Researcher: The target is arsenate reductase from Echinimonadaceae: MSTHHATVYGISNCDTVRKARKWLEKNAIDFNFQDVREQPLAQSQLAEWASQVGWEVLFNKRSTSYRGLSDEQKQNLDEASAVALILEQPTLMKRPVLITGDTIIVGFNDKLYSPLLP

The starting nanobody, numbered sequentially along its chain, is: QVQLQESGGGLVQAGGSLRLSCAASGRTISSYYMGWFRQAPGKEREFVATISWNGRDIYYTDSVKGRFTISRDNAKNTVYLQMNSLKPDDTAVYYCAASNYVADDLRKISVFRYWGQGTQVTVSS

Modelled complex:
């Protein structure tokens, strides 16, 4: 775990993403940050995440973008449609997503990130 | 794909002990959260214990705290559940589970993507 480079995906002006980045800096953990509005996720990359964790884990039902979806879109959600919707509207994805080696961490708090400590 | 195989189940009298093992293959579990769940007849599968990939974070359901201990040996690619002071209510099929993903609630069944076939534990009174 400590030998793998970490990448944090999110939206730079999101409070939770800022907190995650500050926590990593405080603990001297090297990471890259990718703002998914500026550098969009590849479809294959997002599909792989959804396959590994389940699309429902990634999907942000608390966003304004979710409230803007039609009833048909909400009713017909599955892995393929969730991936497609997130690619179109990145705020539909929970954030941050941290990747290190094979590990995927969705969201941020001290407890979730504690295994990253040496 | 990680594959999981449980062993060590059986029949034991109340107050006794068992040690369950979960051997993993296909991938190393050094980047995986591991867990034990159980399902009694006619009941839903329930959380028993989980352990983070480095062993730093461990959680237990309330009914087993102080009696059960989850541990892992990444070098042997194996996870254990030491079950002491067994009660008839512990009777269930015990499942090993794995996830390479971390979320707010590692006690939820939906967090875990990979499952073993289960091993029966029967505690007689």

Modeller: All structures and outcomes here are computed predictions, untested by experiment.

Researcher: The first mutant changes the binder's serine 52 to aspartate in CDR2 and aspartate 104 to glutamate in CDR3. The starting design has no reliable pose to show what either touches. Will the target be bound less tightly in the model?

Modeller: Yes, less tightly. The pose remains uncertain, so contacts offer no explanation, and neither mutation is kept.

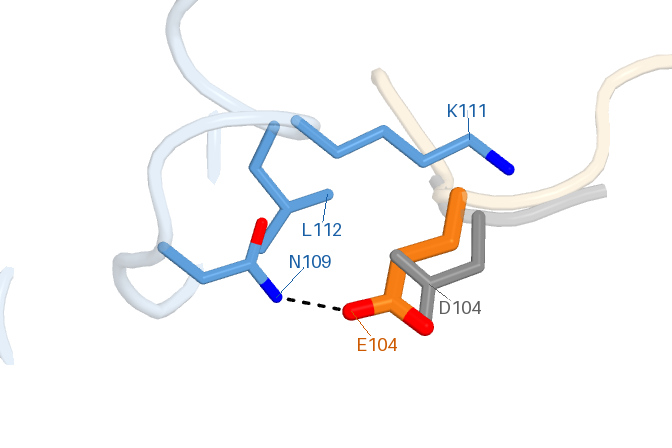
Aspartate 104 to glutamate near target Asn109, Lys111 and Leu112, with the old binder laid onto the new pose (old side chain gray, new orange, target blue). Each close-up shows one of several predicted models, with close polar atoms joined by dashes; some don't hold up in repeat predictions, and the text doesn't count them.

Researcher: Still without known contacts, would you expect tyrosine 101 to valine plus alanine 103 to valine, both in CDR3, to help engagement?

Modeller: Yes, they should help. A pose emerges, with Val101 against the target's helical Val53, and Val103 against its Val57 and Val106. Compact hydrophobic side chains probably suit this nonpolar patch, though neither mutation can be credited alone. Both enter the parent sequence.

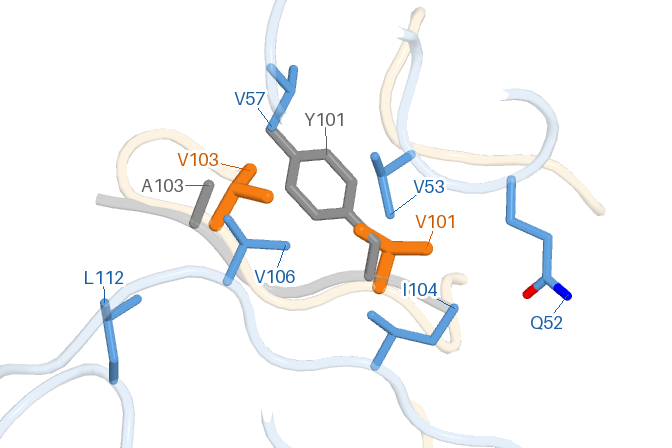
Tyrosine 101 to valine and alanine 103 to valine, with target Val53, Val57 and Val106.

Researcher: In CDR2, Trp53 rests on target Thr103 and Pro115. Is tryptophan 53 to methionine predicted to strengthen or weaken binding?

Modeller: Predicted to strengthen it greatly, and the parent sequence takes it up. Methionine keeps both partners, while binder Ser31 and Tyr32 now meet target Asp102. Binder Tyr59 loses target Lys111, and Val103 loses target Val57. A slimmer, flexible side chain may let CDR1 settle closer.

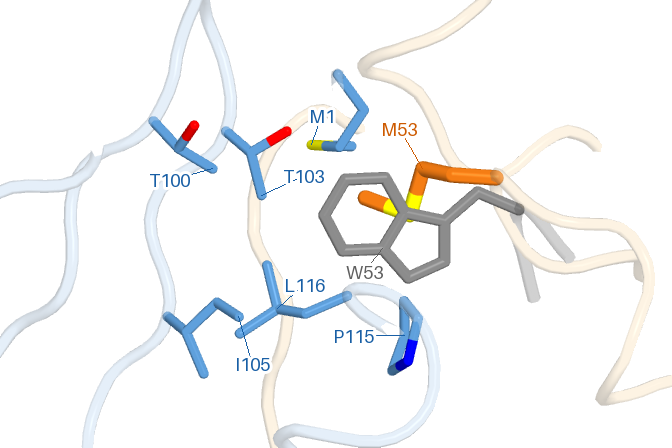
Tryptophan 53 to methionine, with target Thr103 and Pro115.

Researcher: CDR1's Ser31 touches target Asp102, and its backbone hydrogen-bonds to target Thr103. True or false: serine 31 to threonine strengthens predicted binding.

Modeller: False; it gets weaker. Threonine adds a hydrogen bond to Thr103 but trades Asp102 for target His4. Binder Met53 also loses Thr103, and Val102 loses target Leu112. Branching beside the backbone may nudge the binder out of place.

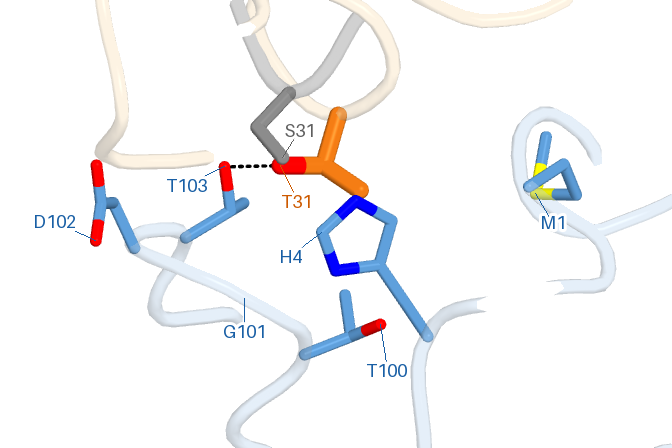
Serine 31 to threonine, with target His4, Asp102 and Thr103.

Researcher: CDR3's Asp104 only grazes target Asn109, Lys111 and Leu112. Will the modelled grip loosen after aspartate 104 to tryptophan?

Modeller: Yes, it loosens. Tryptophan merely brushes Leu112, so its bulk apparently buys no packing where a small polar residue could face polar neighbours.

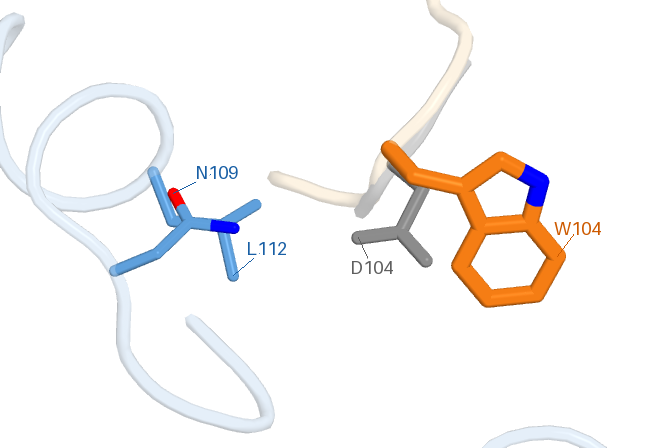
Aspartate 104 to tryptophan, with target Asn109 and Leu112.

Researcher: CDR3's Val102 pairs backbones with the target strand at Ile104 and Val106, and packs against Ile105 and Leu112. Would you expect valine 102 to isoleucine, alongside serine 31 to threonine, to help?

Modeller: No, they should hinder engagement severely. Isoleucine keeps those contacts and reaches target Thr103 and Pro115, while Thr31 loses Asp102. This fares worse than threonine alone, hinting that the larger residue crowds the strand.

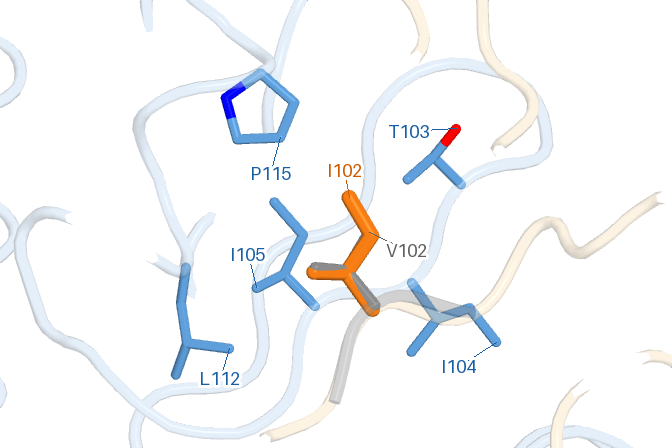
Valine 102 to isoleucine, with target Thr103, Ile105, Leu112 and Pro115.

Researcher: CDR2's Tyr59 barely reaches target Lys111. Is tyrosine 59 to histidine predicted to strengthen or weaken binding?

Modeller: Neither; predicted binding stays about the same. Histidine finds no lasting partner, suggesting that this edge position contributes little. Tyrosine stays.

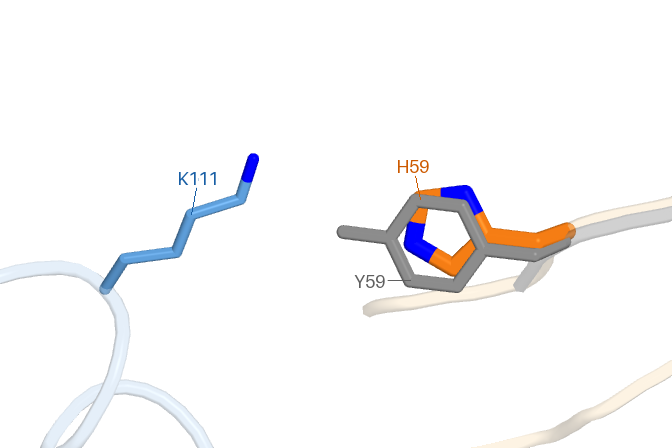
Tyrosine 59 to histidine, with target Lys111.

Researcher: CDR2's Asn54 hydrogen-bonds to the target backbone at Ser114, Pro115 and Leu117, and leans on Pro115. True or false: asparagine 54 to isoleucine improves computed binding.

Modeller: False; it gets far weaker, with no dependable pose. Asparagine's amide probably caps exposed backbone carbonyls where the target helix ends, which isoleucine cannot do.

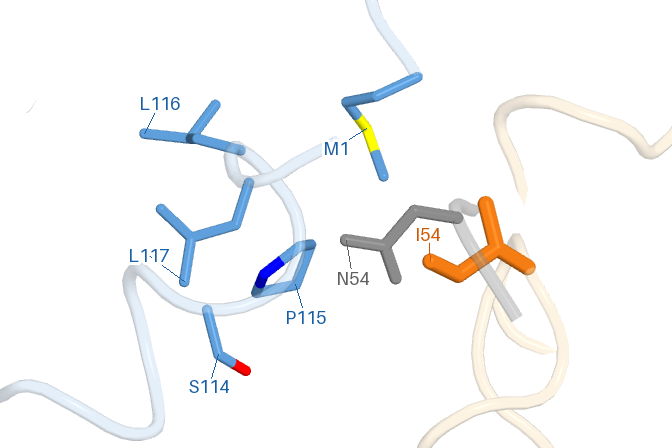
Asparagine 54 to isoleucine, with target Ser114, Pro115 and Leu117.

Researcher: CDR1's Tyr32 and CDR3's Asn100 both touch and hydrogen-bond to target Asp102, Asn100 through that residue's backbone. Asn100 also bonds to target Gln52 and pairs backbones with Ile104. Will predicted binding be less tight after tyrosine 32 to phenylalanine with asparagine 100 to aspartate?

Modeller: Yes, much less tight, and the pose becomes uncertain. One mutation removes a hydroxyl and the other puts negative charge beside Asp102; either could be responsible.

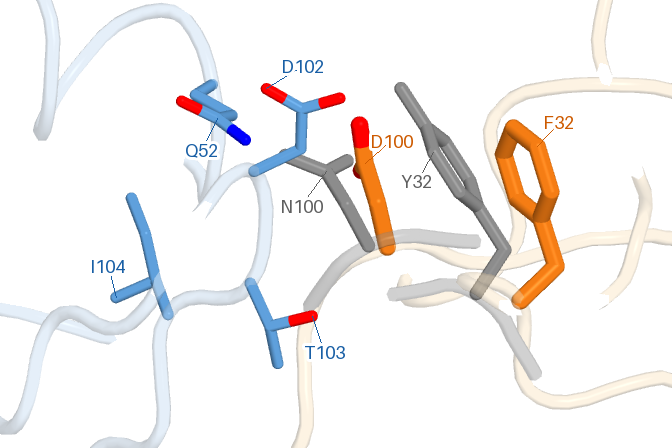
Asparagine 100 to aspartate and tyrosine 32 to phenylalanine, with target Gln52, Asp102 and Ile104.

Researcher: Back at Ser31, against target Asp102 and Thr103, would you expect serine 31 to glutamate to help?

Modeller: No, engagement seems unaffected, so serine stays. Glutamate keeps the Thr103 bond, touches target Gly101 and Asp102, and hydrogen-bonds to target Ser2 and the Asp102 backbone. Repulsion from Asp102 may offset these gains, and binder Arg113 loses its bond to target Gln52.

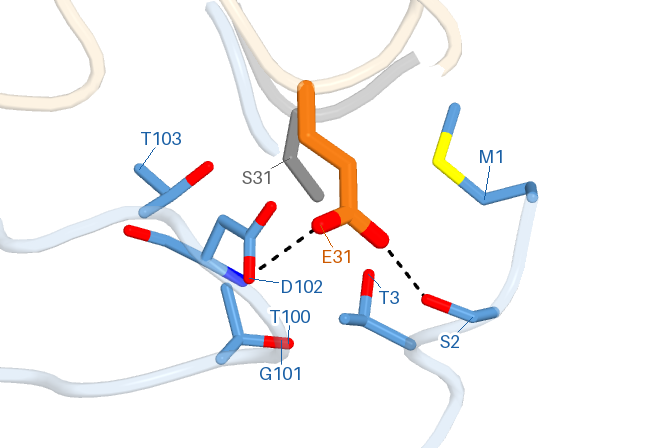
Serine 31 to glutamate, with target Ser2, Gly101, Asp102 and Thr103.

Researcher: Take asparagine 100 to aspartate alone, at the residue linking target Gln52, Asp102 and Ile104. Is it predicted to strengthen or weaken binding?

Modeller: Predicted to weaken it sharply, leaving no trustworthy pose. This mutation suffices without the phenylalanine. The carboxylate probably clashes electrostatically with Asp102 and its backbone carbonyl, with less freedom to turn away than Glu31 has.

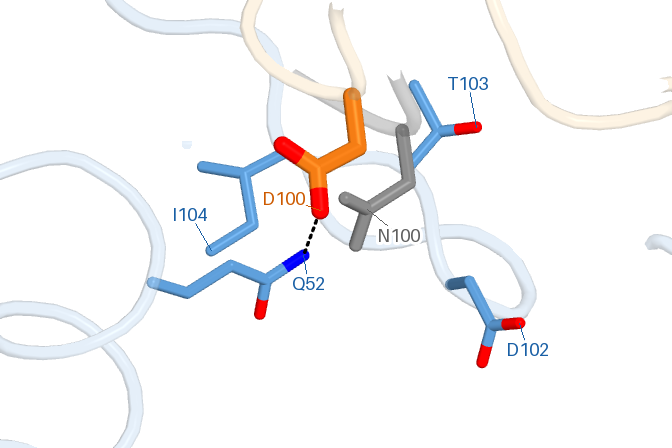
Asparagine 100 to aspartate, with target Gln52, Asp102 and Ile104.

Researcher: Binder Val102 lies on target Ile105 and Leu112. True or false: valine 102 to tyrosine strengthens modelled binding.

Modeller: False; it weakens. Backbone pairing survives, but the ring trades Leu112 for target Thr103 and Pro115. Binder Ser31 loses Asp102 and Met53 loses Thr103. Like isoleucine, tyrosine may be too large here.

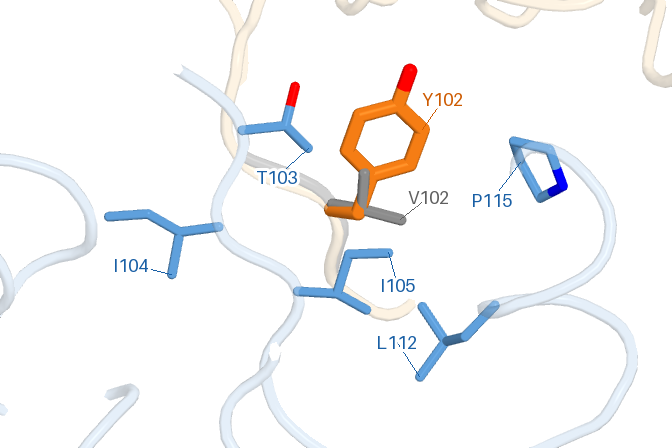
Valine 102 to tyrosine, with target Thr103, Ile105, Leu112 and Pro115.

Researcher: Given Asn100's hydrogen bonds to target Gln52, Asp102 and Ile104, will the model bind less tightly after asparagine 100 to proline?

Modeller: No, about equally tightly, and asparagine stays. Proline retains the Asp102 packing and the backbone bond to Ile104, while binder Tyr114 picks up Gln52. The amide's bonds therefore look dispensable, supporting charge as aspartate's problem.

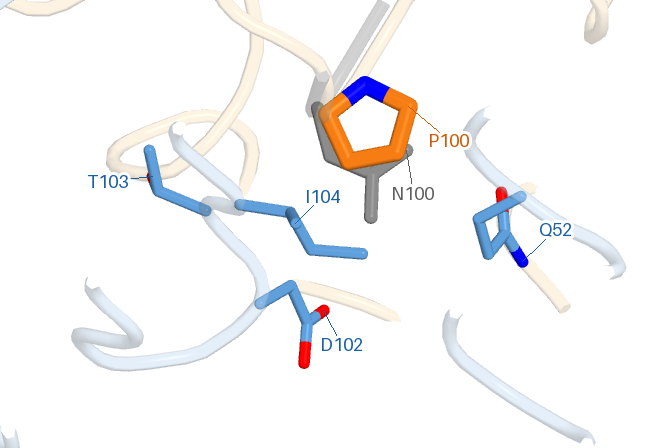
Asparagine 100 to proline, with target Gln52, Asp102 and Ile104.

Researcher: Ser31 and Tyr32 both contact target Asp102. Would you expect serine 31 to threonine with tyrosine 32 to arginine to help?

Modeller: No, they should hinder engagement badly, and no clear pose remains. Threonine alone costs less, so arginine probably adds harm despite its complementary charge, perhaps by losing the ring's packing.

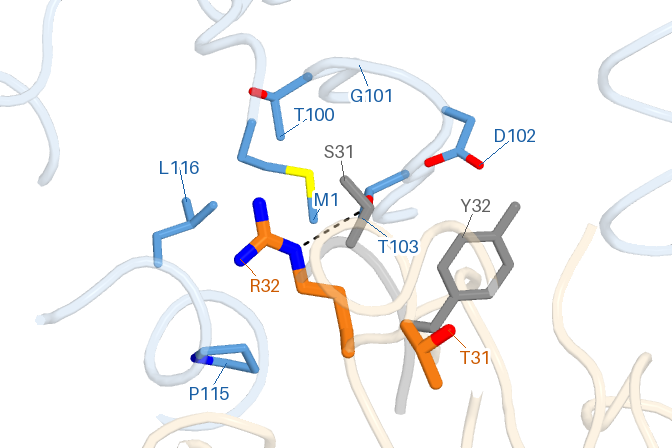
Tyrosine 32 to arginine and serine 31 to threonine, with target Gly101, Asp102 and Thr103.

Researcher: CDR3's Phe112 makes no persistent contact with the target. Is phenylalanine 112 to tyrosine predicted to strengthen or weaken binding?

Modeller: Predicted to strengthen it, so it joins the parent sequence. Tyrosine makes no persistent contact either, leaving the gain unexplained; an effect on loop shape is only a guess.

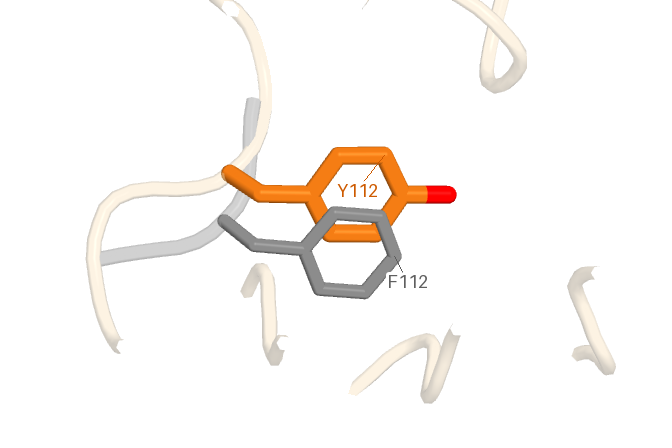
Phenylalanine 112 to tyrosine, with no target residue close enough to draw.

Researcher: CDR1's Tyr33 sits against target Pro115. True or false: tyrosine 33 to threonine improves predicted binding.

Modeller: False; it gets weaker. Threonine has no stable target contact, and is probably too short to replace an aromatic ring against proline.

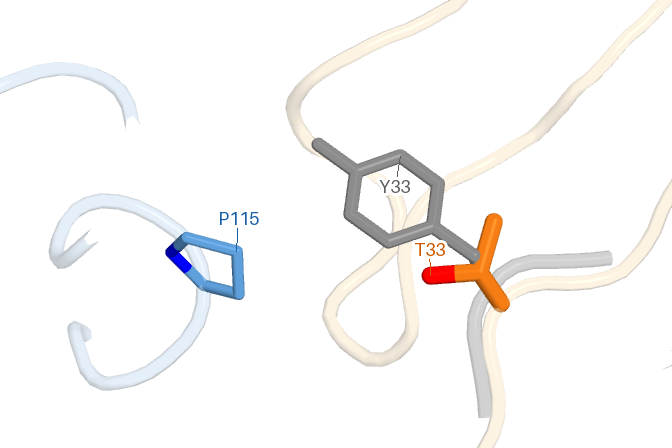
Tyrosine 33 to threonine, with target Pro115.

Researcher: Ser31 now hydrogen-bonds with both target Asp102 and Thr103, and Asn54 still holds the backbone around target Pro115. Will the target be bound less tightly in the model after serine 31 to threonine with asparagine 54 to aspartate?

Modeller: Yes, far less tightly, with no credible pose. Threonine is already unfavorable, so blame cannot be cleanly divided, but aspartate, like isoleucine, lacks the amide hydrogens those carbonyls presumably need.

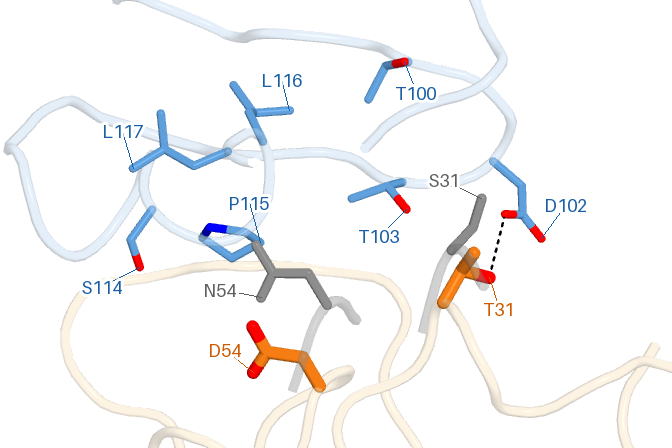
Serine 31 to threonine and asparagine 54 to aspartate, with target Asp102, Thr103, Ser114, Pro115 and Leu117.

Researcher: Which design comes out best overall?

Modeller: The one carrying Met53, Val101, Val103 and Tyr112. It has a confident modelled interface and is predicted to bind far better than the start: QVQLQESGGGLVQAGGSLRLSCAASGRTISSYYMGWFRQAPGKEREFVATISMNGRDIYYTDSVKGRFTISRDNAKNTVYLQMNSLKPDDTAVYYCAASNVVVDDLRKISVYRYWGQGTQVTVSS

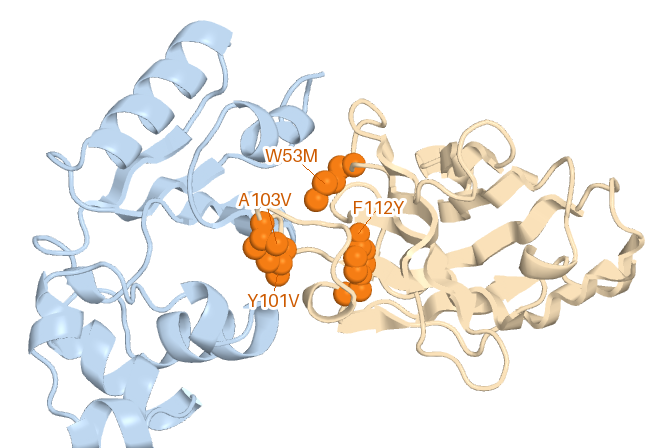
The final complex, target pale blue and binder pale orange, with side chains that differ from the start as orange spheres.

Researcher: What does this target want from a binder?

Modeller: The predictions favor a CDR3 that pairs backbones with the target strand at Ile104, through binder positions 100 and 102. Small hydrophobic side chains suit this region, with Val101 on target Val53 and Val102 on target Ile105 and Leu112. Position 100 accepts neutral asparagine or proline.

Around target Pro115, they favor aromatic Tyr33, flexible Met53 and the Asn54 amide for the nearby backbone. At target Asp102, they favor Tyr32 and an unbranched start to the side chain at 31, with binder Arg27 supplying a salt bridge. Tyr112 is preferred for reasons the contacts do not reveal.

They disfavor aspartate at 100, threonine at 31 or 33, tryptophan at 53 or 104, enlarging Val102 and removing the amide at 54. Extra contacts alone do not ensure better predicted binding.